User: The target is a DNA-binding protein from Burkholderiaceae, or possibly one domain of it. Its sequence is: MTGEAELAARIAQTACQIREWCQRNDYAITIDDCIPERAAARVLGYRSPDALRKQVSDGRNLMNYRLRGNVRHYPVLDVARIIEAGWNRNGK

The starting binder is an antibody Fv: VH: QVQLQESGPGLVKPSETLSLTCSVSGGSVSGFYSTWIRQPPGKGLEWVGYIDYSGSTSYNPSLKSRITISVAPSKNHFSLELTSMTAADTAVYYCARGQTKFAEPLGYWGQGTLVTVSS VL: DIVMTQSPVSLPVTPGEPASISCNSSQSLVYSDDWNLLDWYLQKPGQSPKLMIYLANSYAFGVPDRFSGSGSGTDFTLKISRVEAEDVGVYYCMQEYQTPYTFGPGTRVDIK

Predicted starting complex, target first:
């Protein structure tokens, strides 16, 4: 599917931009390619980390996360997918 | 690619109600801030108001009794009604939507539509 | 209402040279620690505004890395490290700290 290949390419490019942004802003990226909630919230444009946390807990943002010392960490690819959100949400 | 398009009359008589619709394609209104902004010719930008992702509205107090912003998710539209139009309301009207669900920064804008109030 | 001011009003630039635009708010825009609710928009001639920078120093998708945002509290700056012809237009800051959201009066960037 041409559309799926194009979406995957955009997600990959956006993920690269997120990693570069994190380096520039001194956010650590874990070895499993995850970023802390503060970084994810900022890239996505939320008013605060708590705003992102609520949307994820409410099931409105379908991102995976893992905990490190009670701080949620989100895969960069999931954050990139949310930025490219039109594909998943347009598809439904 | 999300696209927004304003539609409605370009000319409104004094005291009449302006009604504008923003059509969203390539994306959704659901879960996003839906915002109206205007710009009088040759002047700066003025925030008119929004309807947020939960359906709650916020309006510029300078206009608040005259503004109604609503959303029609089934048609993927949102709308502005502005009553009691005067010459001071002549402006380019923009619709805009949040870049990301649940976030305020306005990543997508319509091309704008000029609304002139004849005096 | 939060009053936004910008300087300079007009900024003629030579291509390839840096540019700096200031934005000031009548009260602090800090929502938390280093979370400043200030956004920058560029309106190119004859076009709609385009989001450039949000939350003071976060870049909208597709914005070249020659653009940077900085500042905190009440004083914010947008910088262009090397101006290109496509950067011409009016730059607006906007606070999203509290409603009514308000824009600065704009800074016109032109090639001299």

Where does it sit on the target?

Advisor: It covers the end of a helix and the adjoining loop, roughly target R38 to P49, and reaches outlying residues such as R24 and R60. Numbering runs sequentially along each chain, without an antibody scheme. All structures and binding effects here are computed predictions, not laboratory measurements. Each mutant is built on and compared with the incumbent, the best design so far.

User: What does heavy-chain A103W do?

Advisor: This CDR-H3 alanine rests against target G45. The mutant is predicted to bind more weakly, and has no reliable pose. Glycine lets a partner come close to the backbone, so the fit may be too exact to admit an indole.

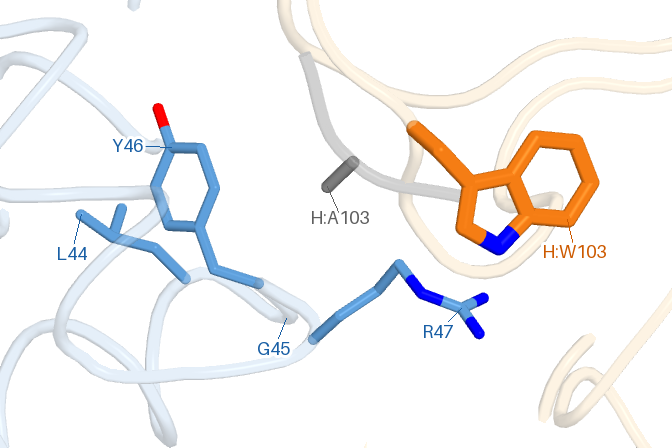
Heavy-chain A103W overlaid on the incumbent's pose, with the old side chain gray, the new one orange and target L44 to R47 blue. The close-ups each come from a single predicted structure, whose polar contacts are dashed; a bond that most other predictions lack is treated as absent in the text.

User: And heavy-chain F102R?

Advisor: The phenylalanine lies against target Y46, Q55, R60 and N61. Predicted binding is weaker with arginine. Its placement is uncertain, but it plausibly sacrifices aromatic packing while bringing positive charge near target R60.

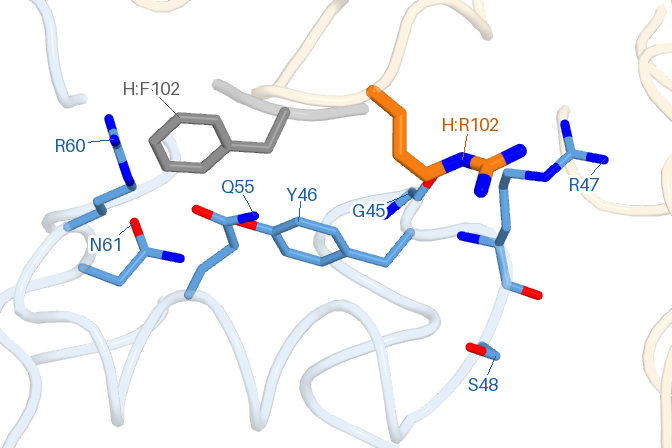
Heavy-chain F102R overlaid on the incumbent's pose, with target Y46, Q55, R60 and N61.

User: What about heavy-chain G26S and T100V with light-chain L55W?

Advisor: Heavy-chain G26 grazes target N90, while T100 touches target L44 and hydrogen-bonds to its backbone. Light-chain L55 contacts target R42 and G45, with a backbone hydrogen bond to R42. The combination is a poorer predicted binder, with no dependable structure. Losing the threonine hydroxyl or crowding the helix end with tryptophan could matter, but the effects cannot be separated.

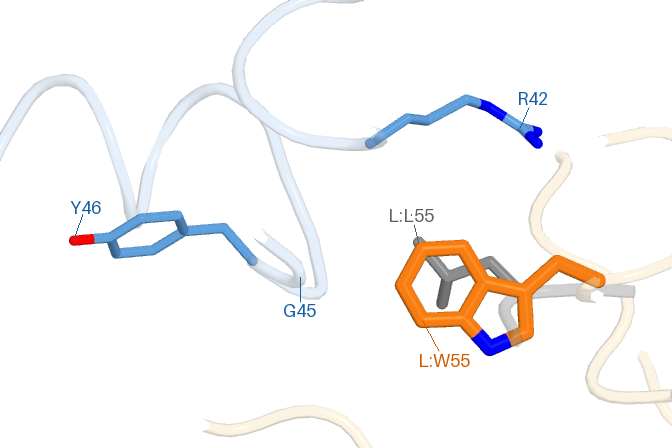
Light-chain L55W beside target R42, G45 and Y46.

User: How does heavy-chain A103I fare?

Advisor: Replacing the methyl group that meets target G45 is predicted to weaken binding. No trustworthy pose emerges, though a branched side chain may fit poorly so near the target's backbone.

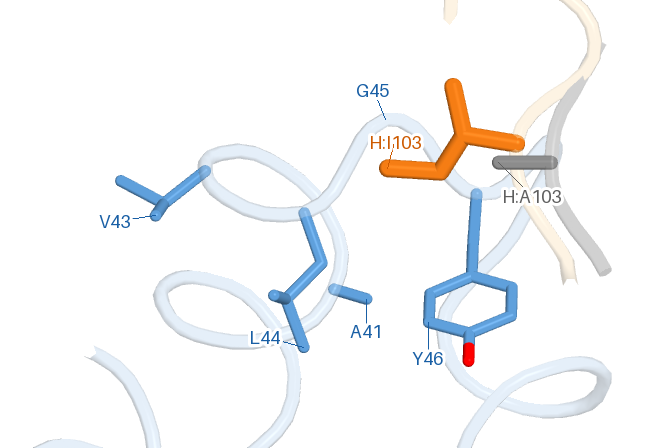
Heavy-chain A103I overlaid on the incumbent's pose, near target L44, G45 and Y46.

User: And proline there, heavy-chain A103P?

Advisor: The alanine on target G45 gives way to a ring, and predicted binding is far weaker. The new contacts are unclear. Proline removes the backbone NH and restricts the loop's shape, either of which might spoil a close fit.

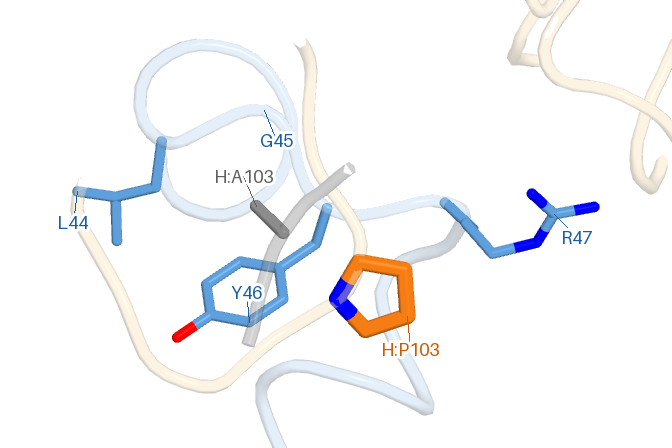
Heavy-chain A103P overlaid on the incumbent's pose, beside target L44 to R47.

User: What happens with light-chain Y54D?

Advisor: This framework tyrosine covers target V43 and G45 and hydrogen-bonds to the V43 backbone. The mutation is predicted to diminish binding greatly, leaving no convincing pose. Aspartate probably lacks the ring's reach and surface, and its charge is costly to bury.

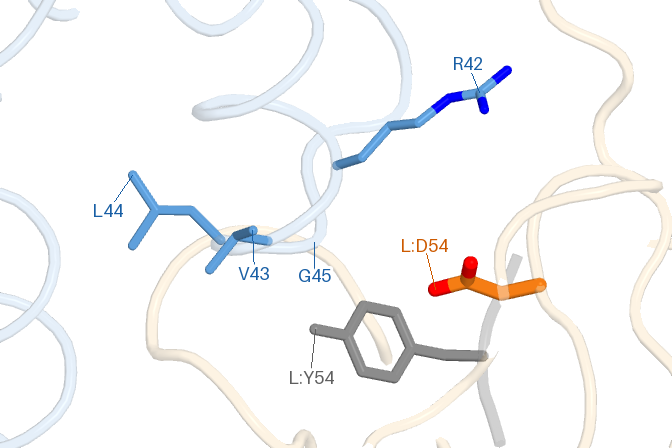
Light-chain Y54D with target R42 to G45.

User: Suppose heavy-chain Q99Y, K101F and L106A come together?

Advisor: Of the original residues, only K101 engages the target steadily, through a backbone hydrogen bond to target Y46. This mutant is predicted to bind more weakly and cannot be placed with confidence. The changes may reshape CDR-H3, but the contacts offer no explanation.

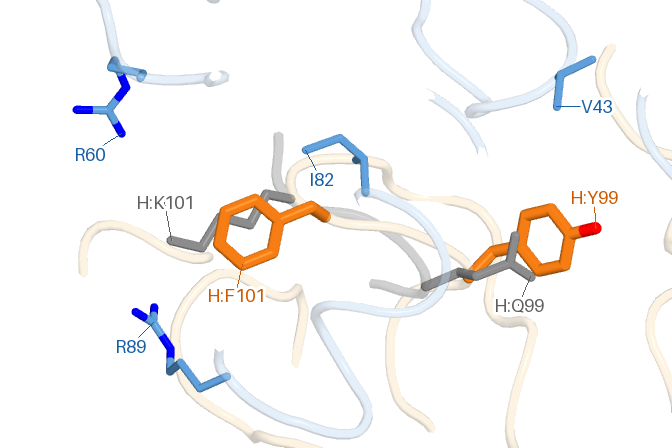
Heavy-chain K101F and Q99Y with target V43, R60, I82 and R89.

User: What of heavy-chain P105I with light-chain Y59S and Y101I?

Advisor: Heavy-chain P105 sits on target G45. Light-chain Y59 leans on and hydrogen-bonds to target R24, and light-chain Y101 brushes target R47. The result is a much poorer predicted binder of uncertain geometry. Lost loop rigidity and lost aromatic surface are both possible causes.

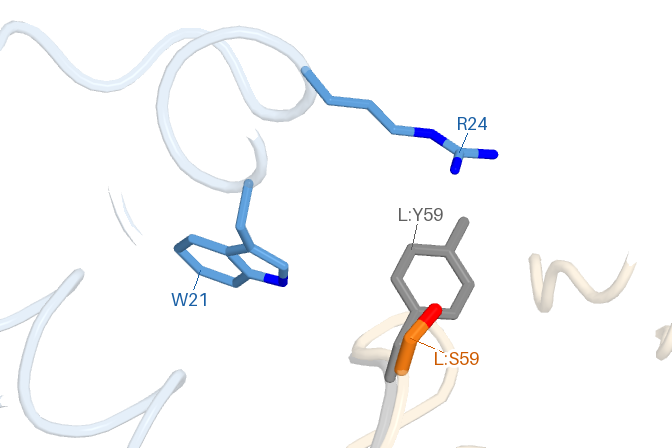
Light-chain Y59S overlaid on the incumbent's pose, near target W21 and R24.

User: And heavy-chain S28Q and T100I with light-chain Y54I?

Advisor: Heavy-chain S28 has no lasting contact, whereas heavy-chain T100 and light-chain Y54 hydrogen-bond to the target backbone at L44 and V43, respectively. Predicted binding is weaker, so the starting design remains the incumbent. The pose is unreliable, but neither isoleucine side chain can form such a bond, which may contribute.

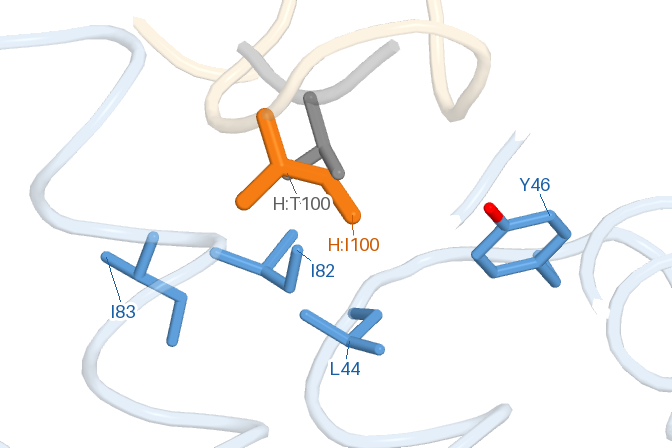
Heavy-chain T100I among target L44, Y46, I82 and I83.

User: What does heavy-chain E104R do?

Advisor: The glutamate lies along target R47 and forms a salt bridge with it. The mutant is predicted to bind more tightly and becomes the incumbent. The arginine still touches R47 despite their like charges. Light-chain Y54 gains a hydrogen bond to the target R42 backbone, light-chain S58 gains one to R42, and the light-chain Y59 backbone gains one to target W21. Meanwhile, heavy-chain F102 leaves target R60 and N61, and heavy-chain P105 leaves target G45. Local charge does not explain the result; a small resettling that favors the light chain might.

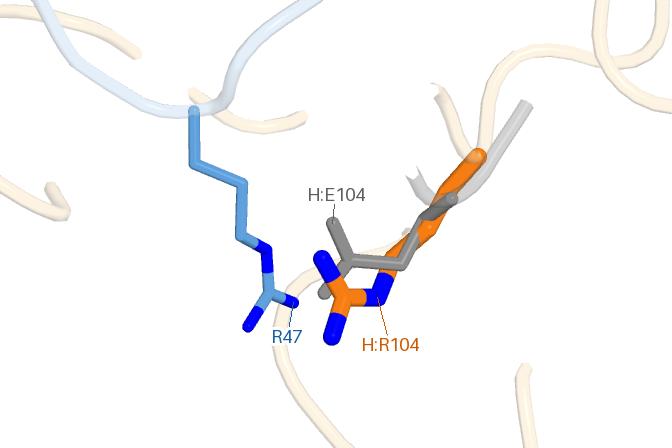
Heavy-chain E104R next to target R47.

User: How about heavy-chain G26W?

Advisor: In the incumbent, this CDR-H1 glycine only skims target R10 and W87. Tryptophan is predicted to boost binding and is carried forward. It lies against target W87 and G91 and hydrogen-bonds to the G91 backbone, while light-chain Y59 picks up target N25. The large ring probably adds a foothold on the target's C-terminal tail.

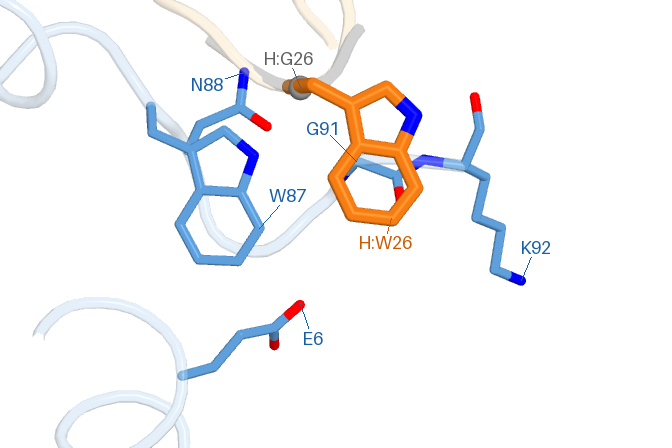
Heavy-chain G26W with target W87, N88, G91 and K92.

User: And light-chain S58I?

Advisor: The serine hydrogen-bonds to target R42. Isoleucine makes a poorer predicted binder. It touches target W21 and R42, and light-chain D34 gains a salt bridge to R42. However, backbone hydrogen bonds vanish from light-chain L55 to target R42 and from light-chain P64 and F67 to target R24. The added contacts apparently fail to repay the lost polar ones, including the serine's own.

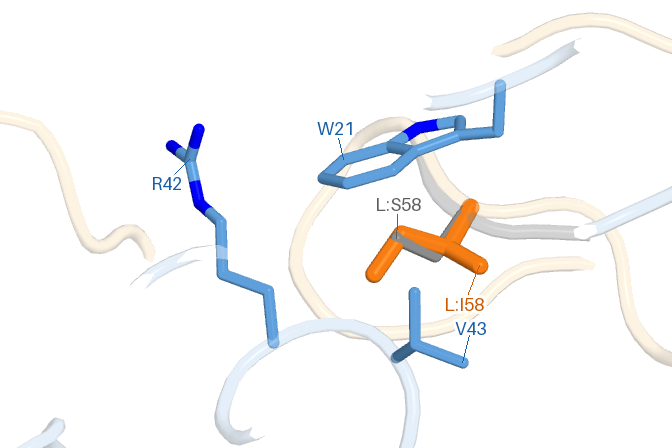
Light-chain S58I near target W21, R42 and V43, with the incumbent overlaid on the mutant's pose.

User: What comes of heavy-chain W26G with light-chain Y31H and N57D?

Advisor: Heavy-chain W26 holds target W87 and G91, light-chain Y31 contacts target R47 and S48, and light-chain N57 hydrogen-bonds to target R42. Predicted binding is much weaker, and the pose shifts. The glycine scarcely reaches W87, the histidine keeps only R47, and the aspartate forms a salt bridge with R42. Light-chain D34 loses its bridge to target R38. Reduced aromatic packing is a plausible cause, though no mutation is isolated.

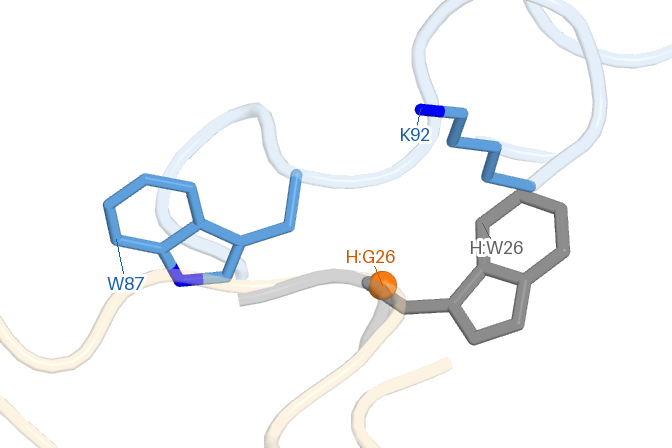
Heavy-chain W26G near target W87 and K92, with the incumbent overlaid on the mutant's pose.

User: What about going smaller, with heavy-chain A103G?

Advisor: This removes the methyl group resting on target G45. The mutant is predicted to bind far more weakly and has no settled pose. Avoiding bulk is evidently not enough: alanine may supply both a snug contact and a backbone preference that flexible glycine lacks.

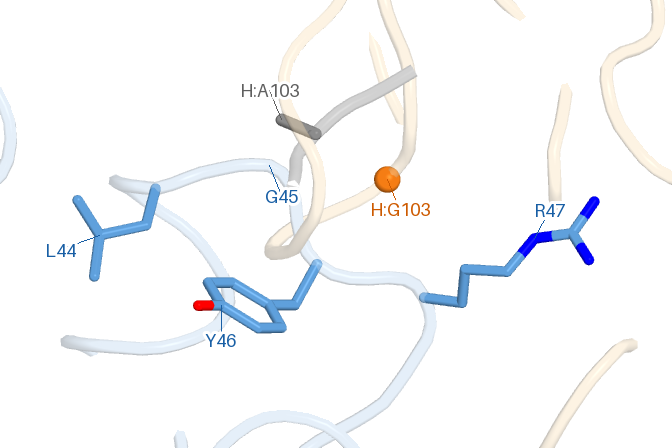
Heavy-chain A103G overlaid on the incumbent's pose, alongside target L44 to R47.

User: And heavy-chain Q99L with light-chain Y59H and E96D?

Advisor: Heavy-chain Q99 just grazes target V43. Light-chain Y59 contacts target R24 and N25, and its backbone hydrogen-bonds to target W21. Light-chain E96 holds target R47 by a salt bridge and a backbone hydrogen bond. Together the mutations are predicted to strengthen binding, and all three enter the incumbent.

The leucine lightly brushes target V43 and L44, the histidine keeps W21 and R24 but not N25, and the aspartate keeps only the backbone bond. Light-chain P64 and F67 lose their backbone bonds to target R24. These changes are mostly losses and do not explain the gain, nor can any one mutation take the credit.

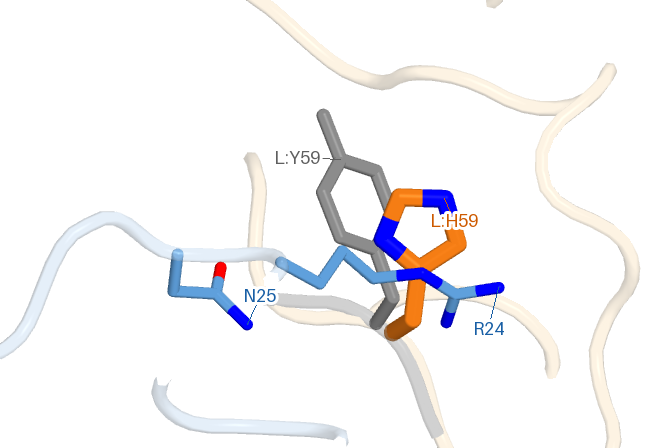
Light-chain Y59H beside target R24 and N25.

User: How do heavy-chain W26G and A103S fare with light-chain Y31H?

Advisor: The tryptophan rests on target W87 and G91, the alanine on G45, and the tyrosine on R47 and S48. This mutant is a far poorer predicted binder. The serine keeps G45 and adds a hydrogen bond to the target L44 backbone, but the glycine merely skims the tail and the histidine loses S48. The backbone bond from light-chain Y97 to target R47 also goes. Both mutants combining W26G and Y31H fare badly, which suggests that at least one of the original rings matters and leaves the serine's own effect unknown.

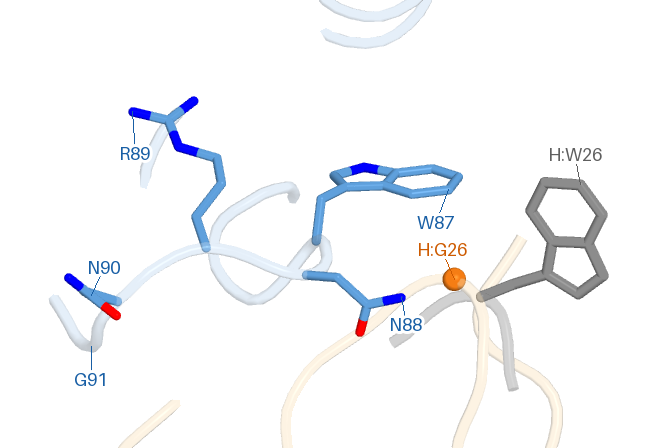
Heavy-chain W26G with target W87 to G91.

User: What does heavy-chain T100W do?

Advisor: The threonine touches target L44 and hydrogen-bonds to its backbone. Tryptophan is predicted to weaken binding sharply. It contacts target L44 and I83 and bonds to the V43 backbone instead. Heavy-chain K101 loses its bond to target Y46, and heavy-chain F102 loses target R60 and N61, contacts that are present again in the incumbent. The ring probably displaces its neighbors from a fit that suits small, polar threonine.

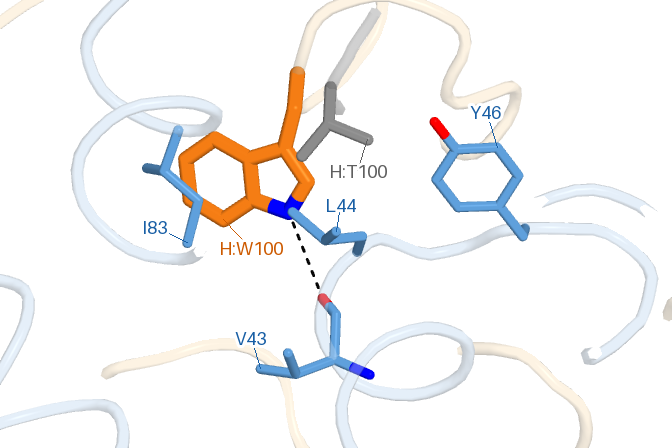
Heavy-chain T100W among target V43, L44, Y46 and I83.

User: And heavy-chain A103L?

Advisor: The alanine still sits against target G45. With leucine, predicted binding is far weaker, and no credible pose results. As with the other replacements, the likely reason is a close match to alanine in both size and backbone shape.

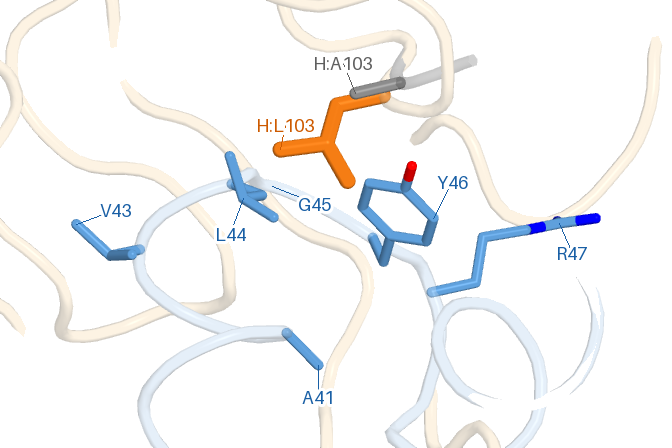
Heavy-chain A103L overlaid on the incumbent's pose, near target A41 and V43 to R47.

User: Which design is best overall?

Advisor: It carries heavy-chain G26W, Q99L and E104R with light-chain Y59H and E96D. It is predicted to bind far more tightly than the start, with moderate confidence in the modelled interface. Its sequence is: VH: QVQLQESGPGLVKPSETLSLTCSVSWGSVSGFYSTWIRQPPGKGLEWVGYIDYSGSTSYNPSLKSRITISVAPSKNHFSLELTSMTAADTAVYYCARGLTKFARPLGYWGQGTLVTVSS VL: DIVMTQSPVSLPVTPGEPASISCNSSQSLVYSDDWNLLDWYLQKPGQSPKLMIYLANSHAFGVPDRFSGSGSGTDFTLKISRVEAEDVGVYYCMQDYQTPYTFGPGTRVDIK

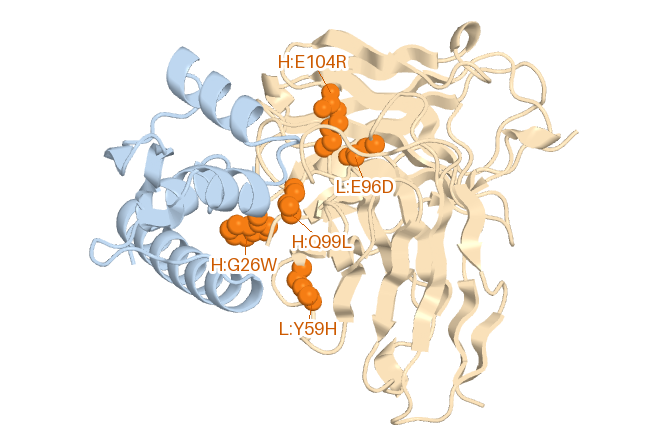
The whole final complex, with the target pale blue, the binder pale orange and side chains that differ from the start as orange spheres.

User: What does this target want from a binder?

Advisor: The predictions favor a close fit around target V43 to R47. On the heavy chain, that means a small hydrogen-bonding threonine at 100, an aromatic ring at 102 and specifically alanine at 103. On the light chain, Y54 reaches the target backbone, while Y31 and W35 lay aromatic surface against target R47 and S48. Polar light-chain N57 and S58 engage target R42, and light-chain H59 and F61 meet the helix around target W21.

They also favor tryptophan at heavy-chain 26, against the target's tail, and arginine over glutamate at heavy-chain 104, so pairing opposite charges is an unreliable guide near target R47. Heavy-chain L99 and light-chain H59 and D96 are supported only as a set.

The changes to avoid, according to the predictions, are bulk, proline or glycine at heavy-chain 103, tryptophan at heavy-chain 100, arginine at heavy-chain 102, aspartate at light-chain 54, and trading the hydroxyl of light-chain S58 for isoleucine's hydrophobic bulk.